# Designing a minibinder against a SnoaL-like protein

The target is a bacterial SnoaL-like domain-containing protein.

Target sequence: MNSEIELPVQKQLEAYNARDIDAFMAWWADDCQYYAFPATLLAGNAAEIRVRHIERFKEPDLYGELLTRVIVGNVVIDHETVTRNFPEGKGEVDVACIYEVENGRIAKAWFKIGEPRIVSQKS

Starting binder sequence: MSLEESFEEALRILKENHPEAYEIFMIMKKAGRLPFSEILEAFSPLPKDDPELRAEFLFRYLMKTSR

Structure prediction before any mutation:
């Protein structure tokens, strides 16, 4: 089901996987609060979220694979495996992504990042 | 060279090599959101004669906490 609540989360994931910063930023509220779970504020507005993702989107293998999505009211919870480019090589991390959606955009987000696992080491 | 001087050198290199990550650092610092003592403790055992390594460590630290 593509509800009004789920849509911005799905669209930002598609833009993330395309590394398309302008498409990505369309789905975040101007004053979105962006946390490392449970309470560390990493970005307090869309401009700060943009700077973080300009940097992240430089990773050529960046890709978030959605494994499970749960919707509770205006909250979307995604479990993803994200492919990352680490200094040690290409790897994966599991991420719990929690989004609070208001007015068709993400108003708050929390991310719990799992331990990286390297799948292709650099020499 | 002091730990503080070593850290400032790493920041200059971070700005040169990873300007967006440097911007993230400055935003978090100005907002009082950096766990600065924790960062410095992780930083202190790194080789002092390798400022590029210290800058890349800081870059990795800043980027590991977000998706």
């Amino acid at each position: 089901m593509n509800s009004e609540i789920e849509l911005p989360v799905q669209k930002q994931l598609e833009a993330y996987n395309a590394r398309d910063i302008d498409a990505f930023m369309a789905w975040w509220a101007d004053d979105c609060q962006y946390y490392a779970f449970p309470a560390t504020l990493l970005a307090g507005n869309a401009a700060e979220i943009r700077v973080r993702h300009i940097e992240r989107f430089k990773e050529p293998d960046l890709y978030g694979e959605l494994l499970t999505r749960v919707i509770v009211g205006n909250v979307v919870i995604d479990h993803e495996t994200v492919t990352r480019n680490f200094p040690e090589g290409k790897g994966e991390v599991d991420v719990a992504c929690i989004y609070e959606v208001e007015n068709g955009r993400i108003a708050k987000a929390w991310f719990k990042i799992g331990e990286p696992r390297i799948v292709s080491q650099k020499s | 060279m002091s730990l503080e001087e070593s850290f400032e050198e790493a920041l200059r290199i971070l700005k040169e090599n990873h300007p967006e990550a440097y911007e993230i650092f400055m935003i978090m610092k100005k907002a009082g959101r950096l766990p600065f003592s924790e960062i410095l403790e992780a930083f202190s055992p790194l080789p002092k004669d390798d400022p590029e390594l210290r800058a890349e460590f800081l870059f990795r630290y800043l980027m590991k906490t977000s998706r």

Every structure and outcome here is a computational prediction, untested by experiment.

## 1. A21E and R67A

Problem: What happens with A21E in the binder's second helix and R67A at its tail?

Solution: Computed binding drops sharply, and the mutant cannot be placed reliably. Alanine cannot reproduce binder Arg67's salt bridge to target Glu80, hydrogen bond to Gln12, or reach to Tyr16, Val95 and Phe111. Binder Ala21 only grazes target Glu55, but an acid there may add repulsion.

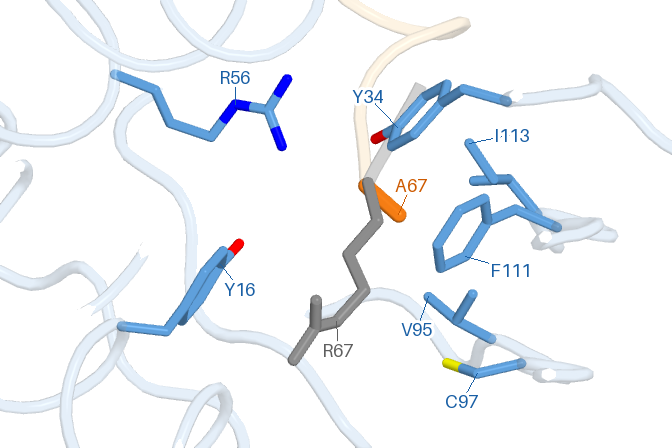
R67A near target Tyr16, Val95 and Phe111, with the old side chain gray, the new one orange and target residues blue. Here and below, any dashes link polar atoms that lie close in one sampled model; the discussion ignores those that don't recur across predictions.

## 2. E20Y and S66Q

Problem: How do E20Y in helix 2 and S66Q in the tail fare?

Solution: This mutant is predicted to bind more tightly and becomes the best design so far. Binder Gln66 keeps serine's hydrogen bonds, reaches target Arg52's backbone, and rests against Tyr34 and Arg52. Binder Tyr20 still touches target Val51 and Ile54, shedding both a salt bridge to Lys58 and possible repulsion from Glu55. Either substitution could be responsible.

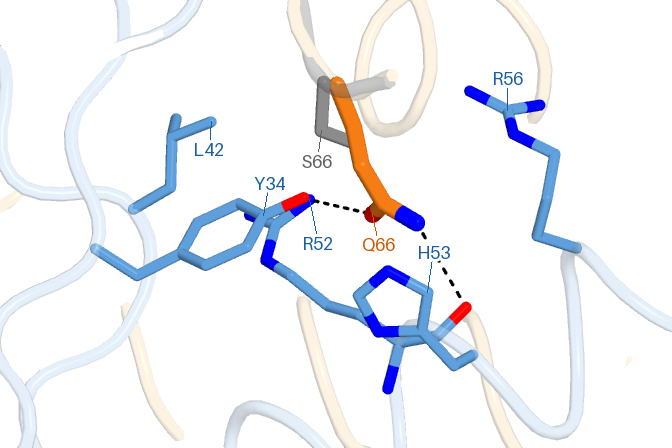
S66Q with target Tyr34, Arg52 and Arg56.

## 3. E23F

Problem: What does E23F do in helix 2?

Solution: Predicted affinity is lower. Glutamate and phenylalanine both lie against target Val51, so the ring finds no new partner, and the contacts leave the decline unexplained.

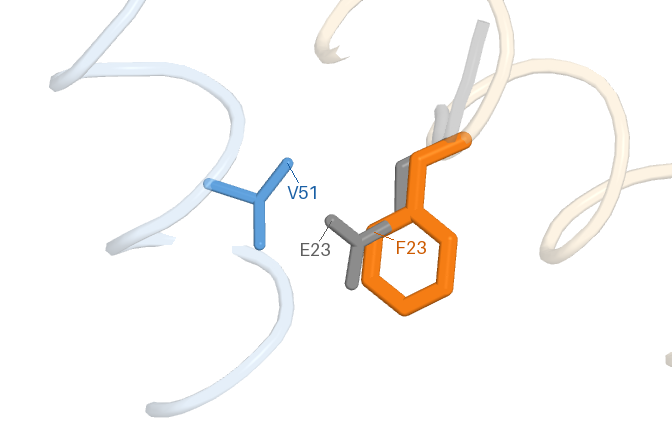
E23F beside target Val51.

## 4. M63N and Q66S

Problem: What follows from M63N in helix 4 and Q66S in the tail?

Solution: The pair is predicted to be very harmful. Binder Asn63 trades methionine's packing against target Glu55 for contact with Pro87 and hydrogen bonds to Arg84. Binder Ser66 loses glutamine's packing against target Tyr34 and Arg52. The new polar contacts apparently cannot replace the fit of the longer side chains.

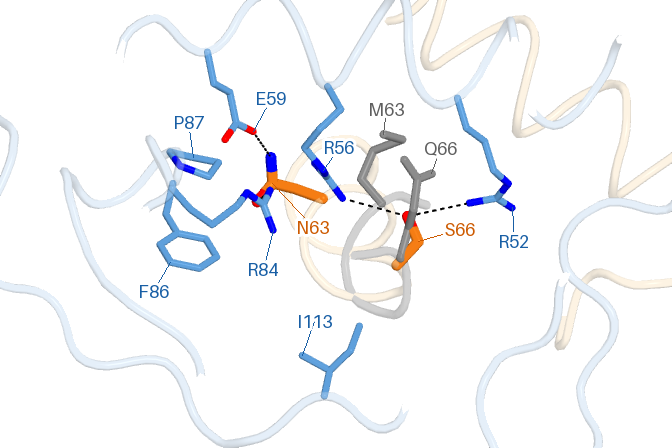
Q66S and M63N near target Arg52, Arg56, Arg84 and Pro87.

## 5. Y20E, I27E, M63N and Q66S

Problem: What if Y20E and I27E in helix 2 accompany M63N and Q66S?

Solution: Computed binding falls far below that of the best design so far. Binder positions 63 and 66 again lose their packing. Binder Glu20 regains the salt bridge to target Lys58, but it and Glu27 sit near target Glu55 and Glu48 respectively, where like charges may repel.

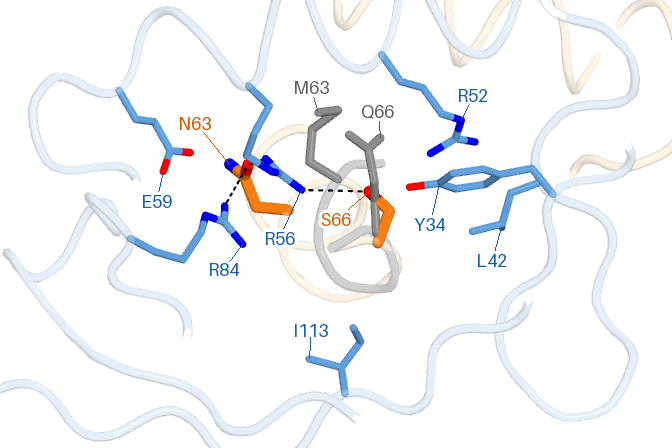
Q66S and M63N among target Tyr34, Arg52, Arg56 and Arg84.

## 6. Y20E, L46Y, M63N and Q66S

Problem: How does the loop substitution L46Y combine with Y20E, M63N and Q66S?

Solution: The mutant is predicted to bind much more weakly. Neither leucine nor tyrosine at binder position 46 touches the target consistently. The shared M63N and Q66S pair, again giving up packing against target Tyr34, Arg52 and Glu55, is the likeliest cause.

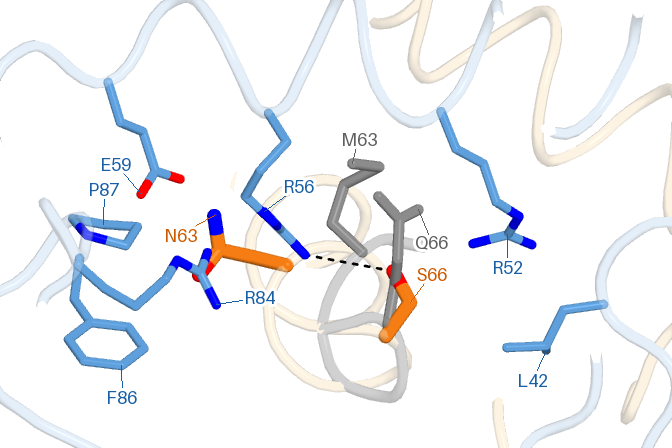
Q66S and M63N beside target Arg52, Arg56, Arg84 and Pro87.

## 7. Y20E and R33K

Problem: What comes of Y20E with R33K, in the loop after helix 2?

Solution: Computed binding goes down. Binder Arg33 leans on target Leu41, hydrogen bonds to Leu42's backbone and pairs with Glu48, whereas lysine merely brushes Leu41. Positive charge alone may be insufficient, though binder Glu20, back beside target Glu55, could contribute too.

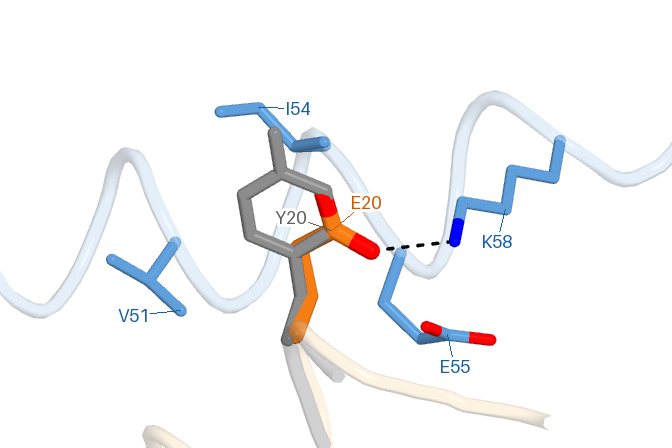
Y20E with target Val51, Ile54, Glu55 and Lys58.

## 8. Y20M, F59D, R60E and K64L

Problem: What is the effect of Y20M, with F59D and R60E in helix 4 and K64L just beyond?

Solution: Predicted affinity is far lower, and no dependable binding arrangement emerges. Beforehand, binder Phe59 touches target Glu55 and binder Arg60 pairs with target Glu88. Acids at both positions plausibly repel those glutamates, although no substitution is tested alone.

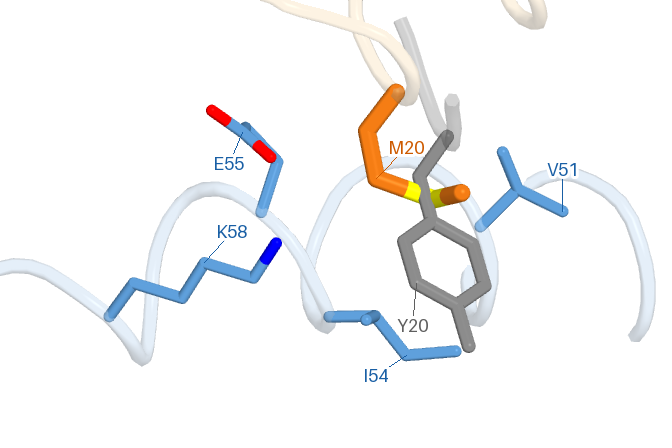
Y20M near target Val51, Ile54, Glu55 and Lys58.

## 9. I24A and R60S

Problem: How does the binder respond to I24A in helix 2 and R60S in helix 4?

Solution: The pair is predicted to be harmless but brings no gain, so it is not kept. Binder Ala24 retains target Arg52 but loses Val51, and binder Ser60 loses the salt bridge to target Glu88. New packing by binder Ala21, Met28 and Met63 may compensate.

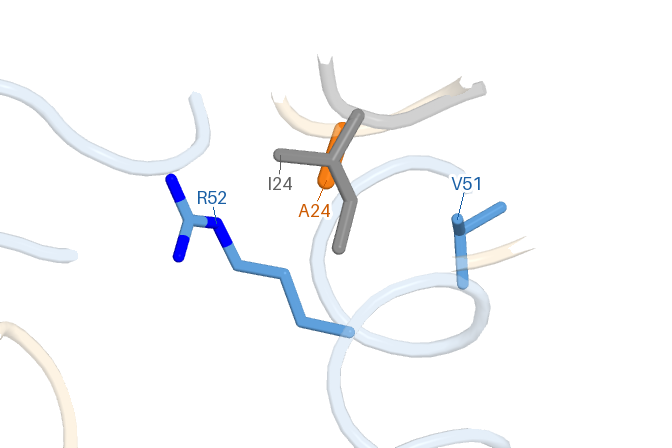
I24A beside target Val51 and Arg52.

## 10. I24Y and Q66Y

Problem: What do two tyrosines, I24Y and Q66Y, bring?

Solution: Much weaker binding is predicted. Both rings reach target Leu42, but binder Tyr66 loses glutamine's hydrogen bonds to target Arg52 and its contact with Tyr34. Binder Arg33 also releases the backbone of target Leu42. The added bulk seems a poor exchange for those interactions.

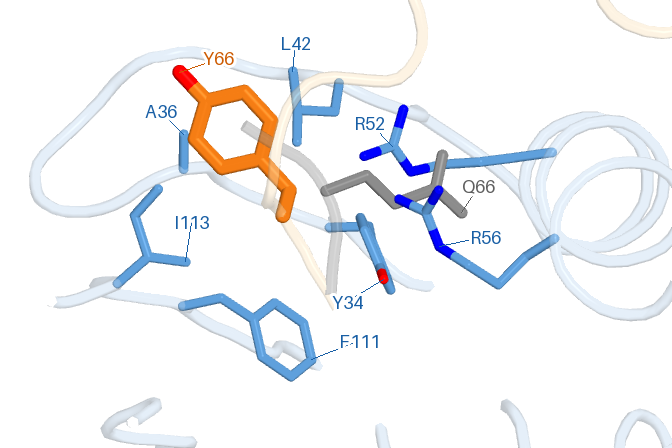
Q66Y among target Tyr34, Ala36, Leu42 and Arg52.

## 11. R33H and R60K

Problem: What happens when R33H and R60K replace two binder arginines?

Solution: Computed binding goes down steeply. Binder His33 touches target Leu41 but no longer bonds to Leu42 or Glu48. Binder Lys60 loses target Glu88 and approaches the similarly charged Lys122. Since position 60 tolerates serine in mutant 9, R33H is the stronger suspect.

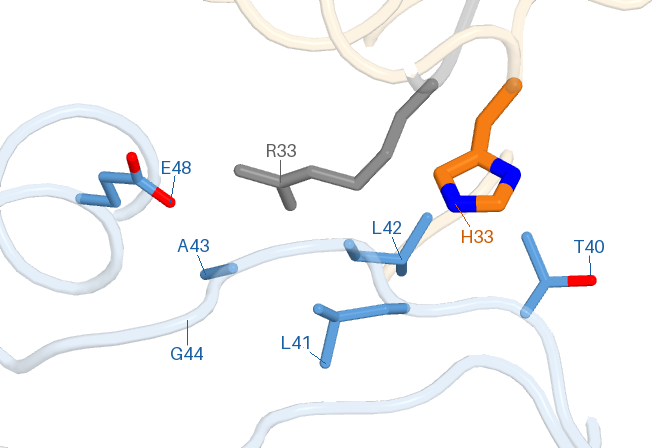
R33H with target Leu41, Leu42 and Glu48.

## 12. H18Y, Y20D, M28D and R60H

Problem: How do H18Y in a loop, Y20D and M28D in helix 2, and R60H perform together?

Solution: Predicted affinity is higher, and all four carry forward in the best design so far. Binder Asp28 forms a salt bridge with target Arg52, which methionine hardly reaches. Binder Asp20 pairs with target Lys58 despite nearby Glu55. Binder His60 gives up target Glu88 and lies against Phe86 and Pro87, while binder position 18 remains peripheral. Matching acids to the target helix's basic residues may explain the gain, but no substitution is isolated.

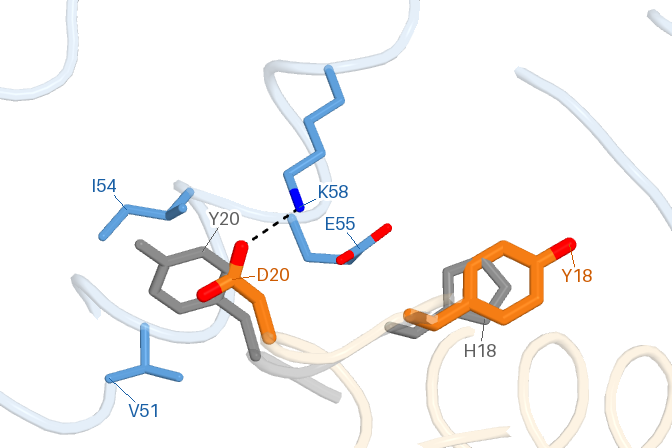
Y20D and H18Y near target Glu55 and Lys58.

## 13. I27F and E56D

Problem: What results from I27F in helix 2 and E56D in helix 4?

Solution: The combination is predicted to be harmful. Binder Phe27 meets target Glu48 and Val51 just as isoleucine does. Binder Asp56 loses glutamate's salt bridge to target Lys122, probably because it is shorter. Either the bulk or the lost reach could matter.

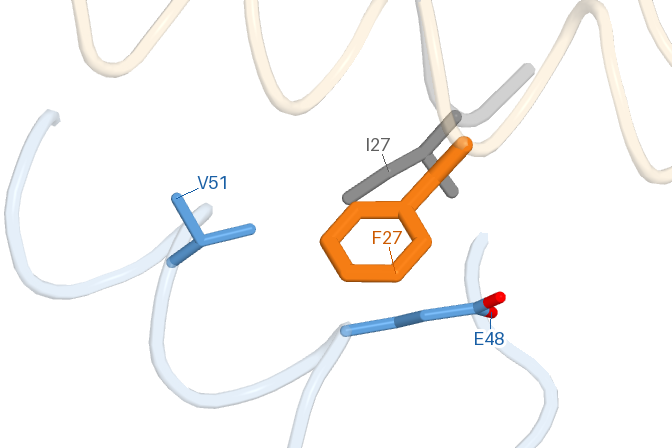
I27F beside target Glu48 and Val51.

## 14. H60V and Q66S

Problem: Where do H60V and Q66S take the design?

Solution: It is predicted to bind far more weakly. Binder Val60 keeps target Pro87 but loses Phe86, and binder Ser66 again forfeits packing against target Tyr34 and Arg52. With binder Met63 intact this time, the case for glutamine's importance grows.

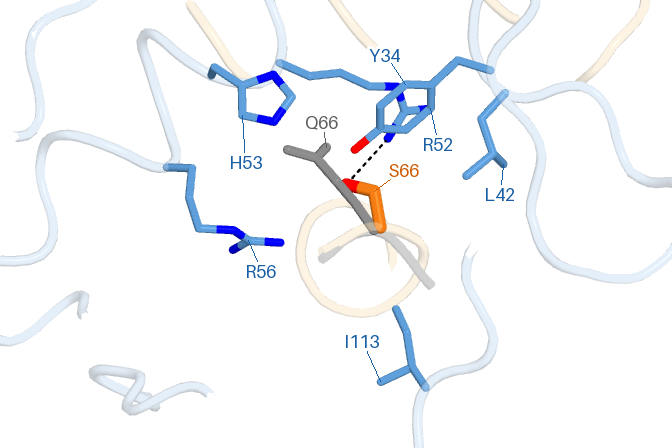
Q66S with target Tyr34, Arg52 and Arg56.

## 15. F59R, H60R, M63E and Q66S

Problem: What if F59R, H60R and M63E in helix 4 join Q66S?

Solution: Predicted affinity plunges, leaving no trustworthy model of the complex. The original binder residues touch target Tyr34, Arg52, Glu55, Arg56, Phe86 and Pro87. Shortening binder Gln66 and putting an acid near target Glu55 are plausible causes, but there are no new contacts to check.

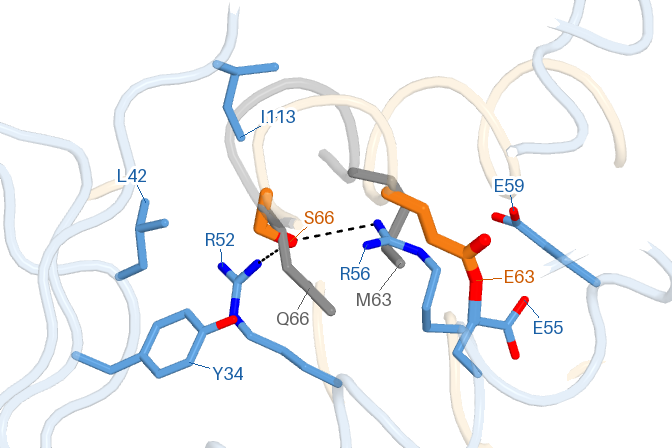
Q66S and M63E near target Tyr34, Arg52, Glu55 and Arg56.

## 16. R67L

Problem: What does R67L do at the tip of the tail?

Solution: This substitution alone is predicted to be very harmful. Leucine keeps backbone hydrogen bonds to target Tyr16 and Arg56 and nestles against Val82, Val95 and Phe111. It cannot bond to target Gln12 or Glu80, suggesting that this largely hydrophobic pocket also needs arginine's charged tip.

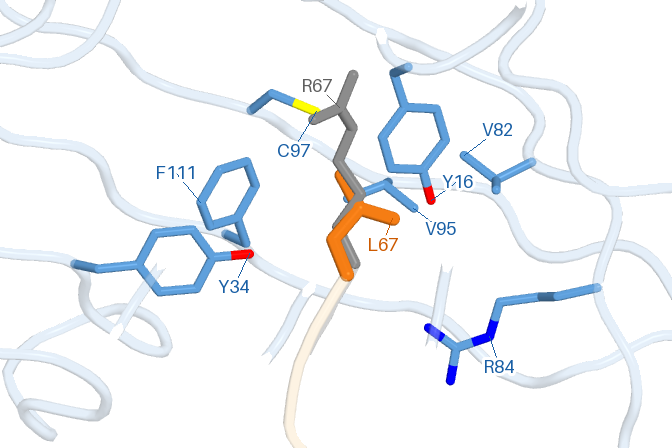
R67L among target Tyr16, Val82, Val95 and Phe111.

## 17. F59R

Problem: How does F59R in helix 4 fare alone?

Solution: Computed binding goes up, making this the best design so far. Phenylalanine only rests against target Glu55, whereas arginine forms a salt bridge with it, probably a better match for an acid. Mutant 15 thus contains a substitution that is predicted to be helpful by itself.

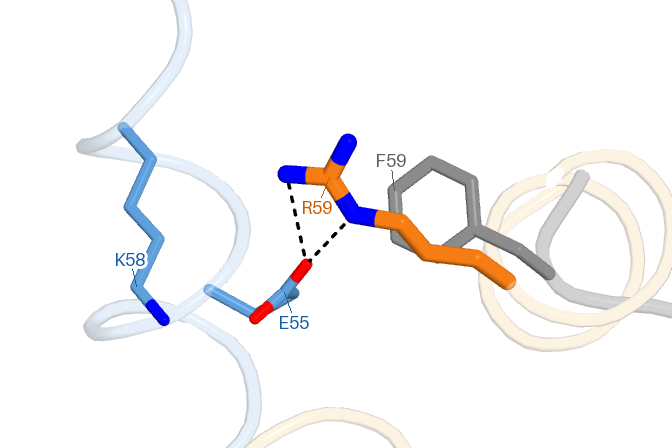
F59R beside target Glu55 and Lys58.

## 18. R33K

Problem: What does the loop substitution R33K do on its own?

Solution: Predicted affinity is much lower, so arginine stays. Lysine hydrogen bonds to target Leu41's backbone but loses the packing there and the salt bridge to Glu48. Arginine's longer, flat-ended side chain seems better able to span both.

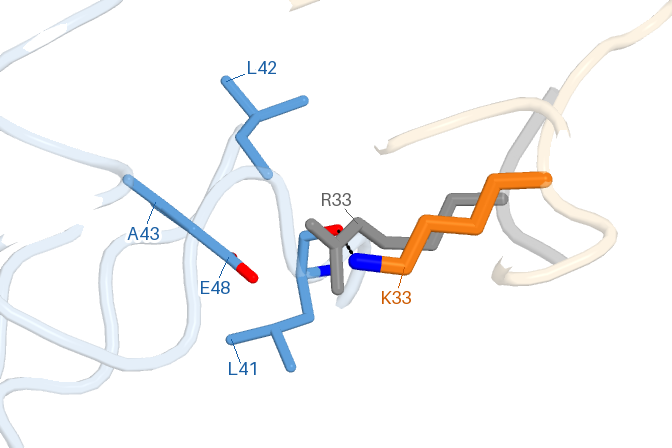
R33K with target Leu41, Leu42 and Glu48.

## What this target wants from a binder

The overall best is mutant 17, predicted to bind far more tightly than the start. It carries H18Y, E20D, M28D, F59R, R60H and S66Q.

Final binder sequence: MSLEESFEEALRILKENYPDAYEIFMIDKKAGRLPFSEILEAFSPLPKDDPELRAEFLRHYLMKTQR

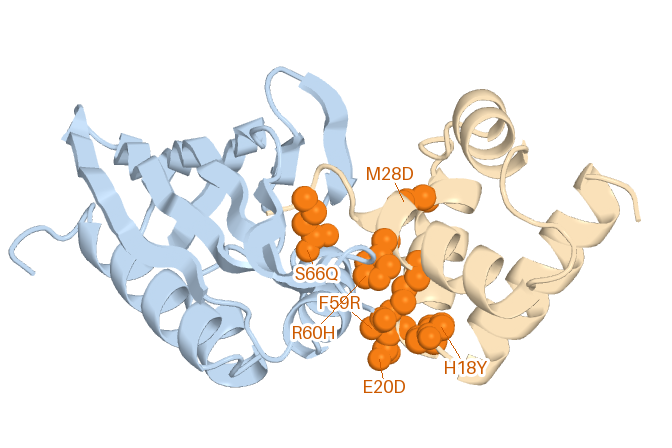
The final complex, with the target pale blue, the binder pale orange and side chains that differ from the start as orange spheres.

The predictions most directly favor three binder arginines, each supported by a single substitution: Arg67 for target Gln12 and Glu80, Arg33 for target Leu41 and Glu48, and Arg59 for target Glu55.

Combined substitutions suggest keeping the long, polar binder Gln66 against target Tyr34 and Arg52, and binder Met63 against target Glu55 and Arg56. They also support aspartates at binder positions 20 and 28, facing target Lys58 and Arg52. Binder Ile24 and Ile27 supply packing around target Val51, though position 24 accepts alanine alongside serine at 60.

The predictions argue against replacing binder Arg33 or Arg67, shortening Gln66, or placing acids at binder positions 27, 59, 60 or 63, near target glutamates. Mutants with aromatic rings at binder positions 23, 24, 27 or 66 also lose computed affinity, so matching charge and reach looks more useful here than adding bulk.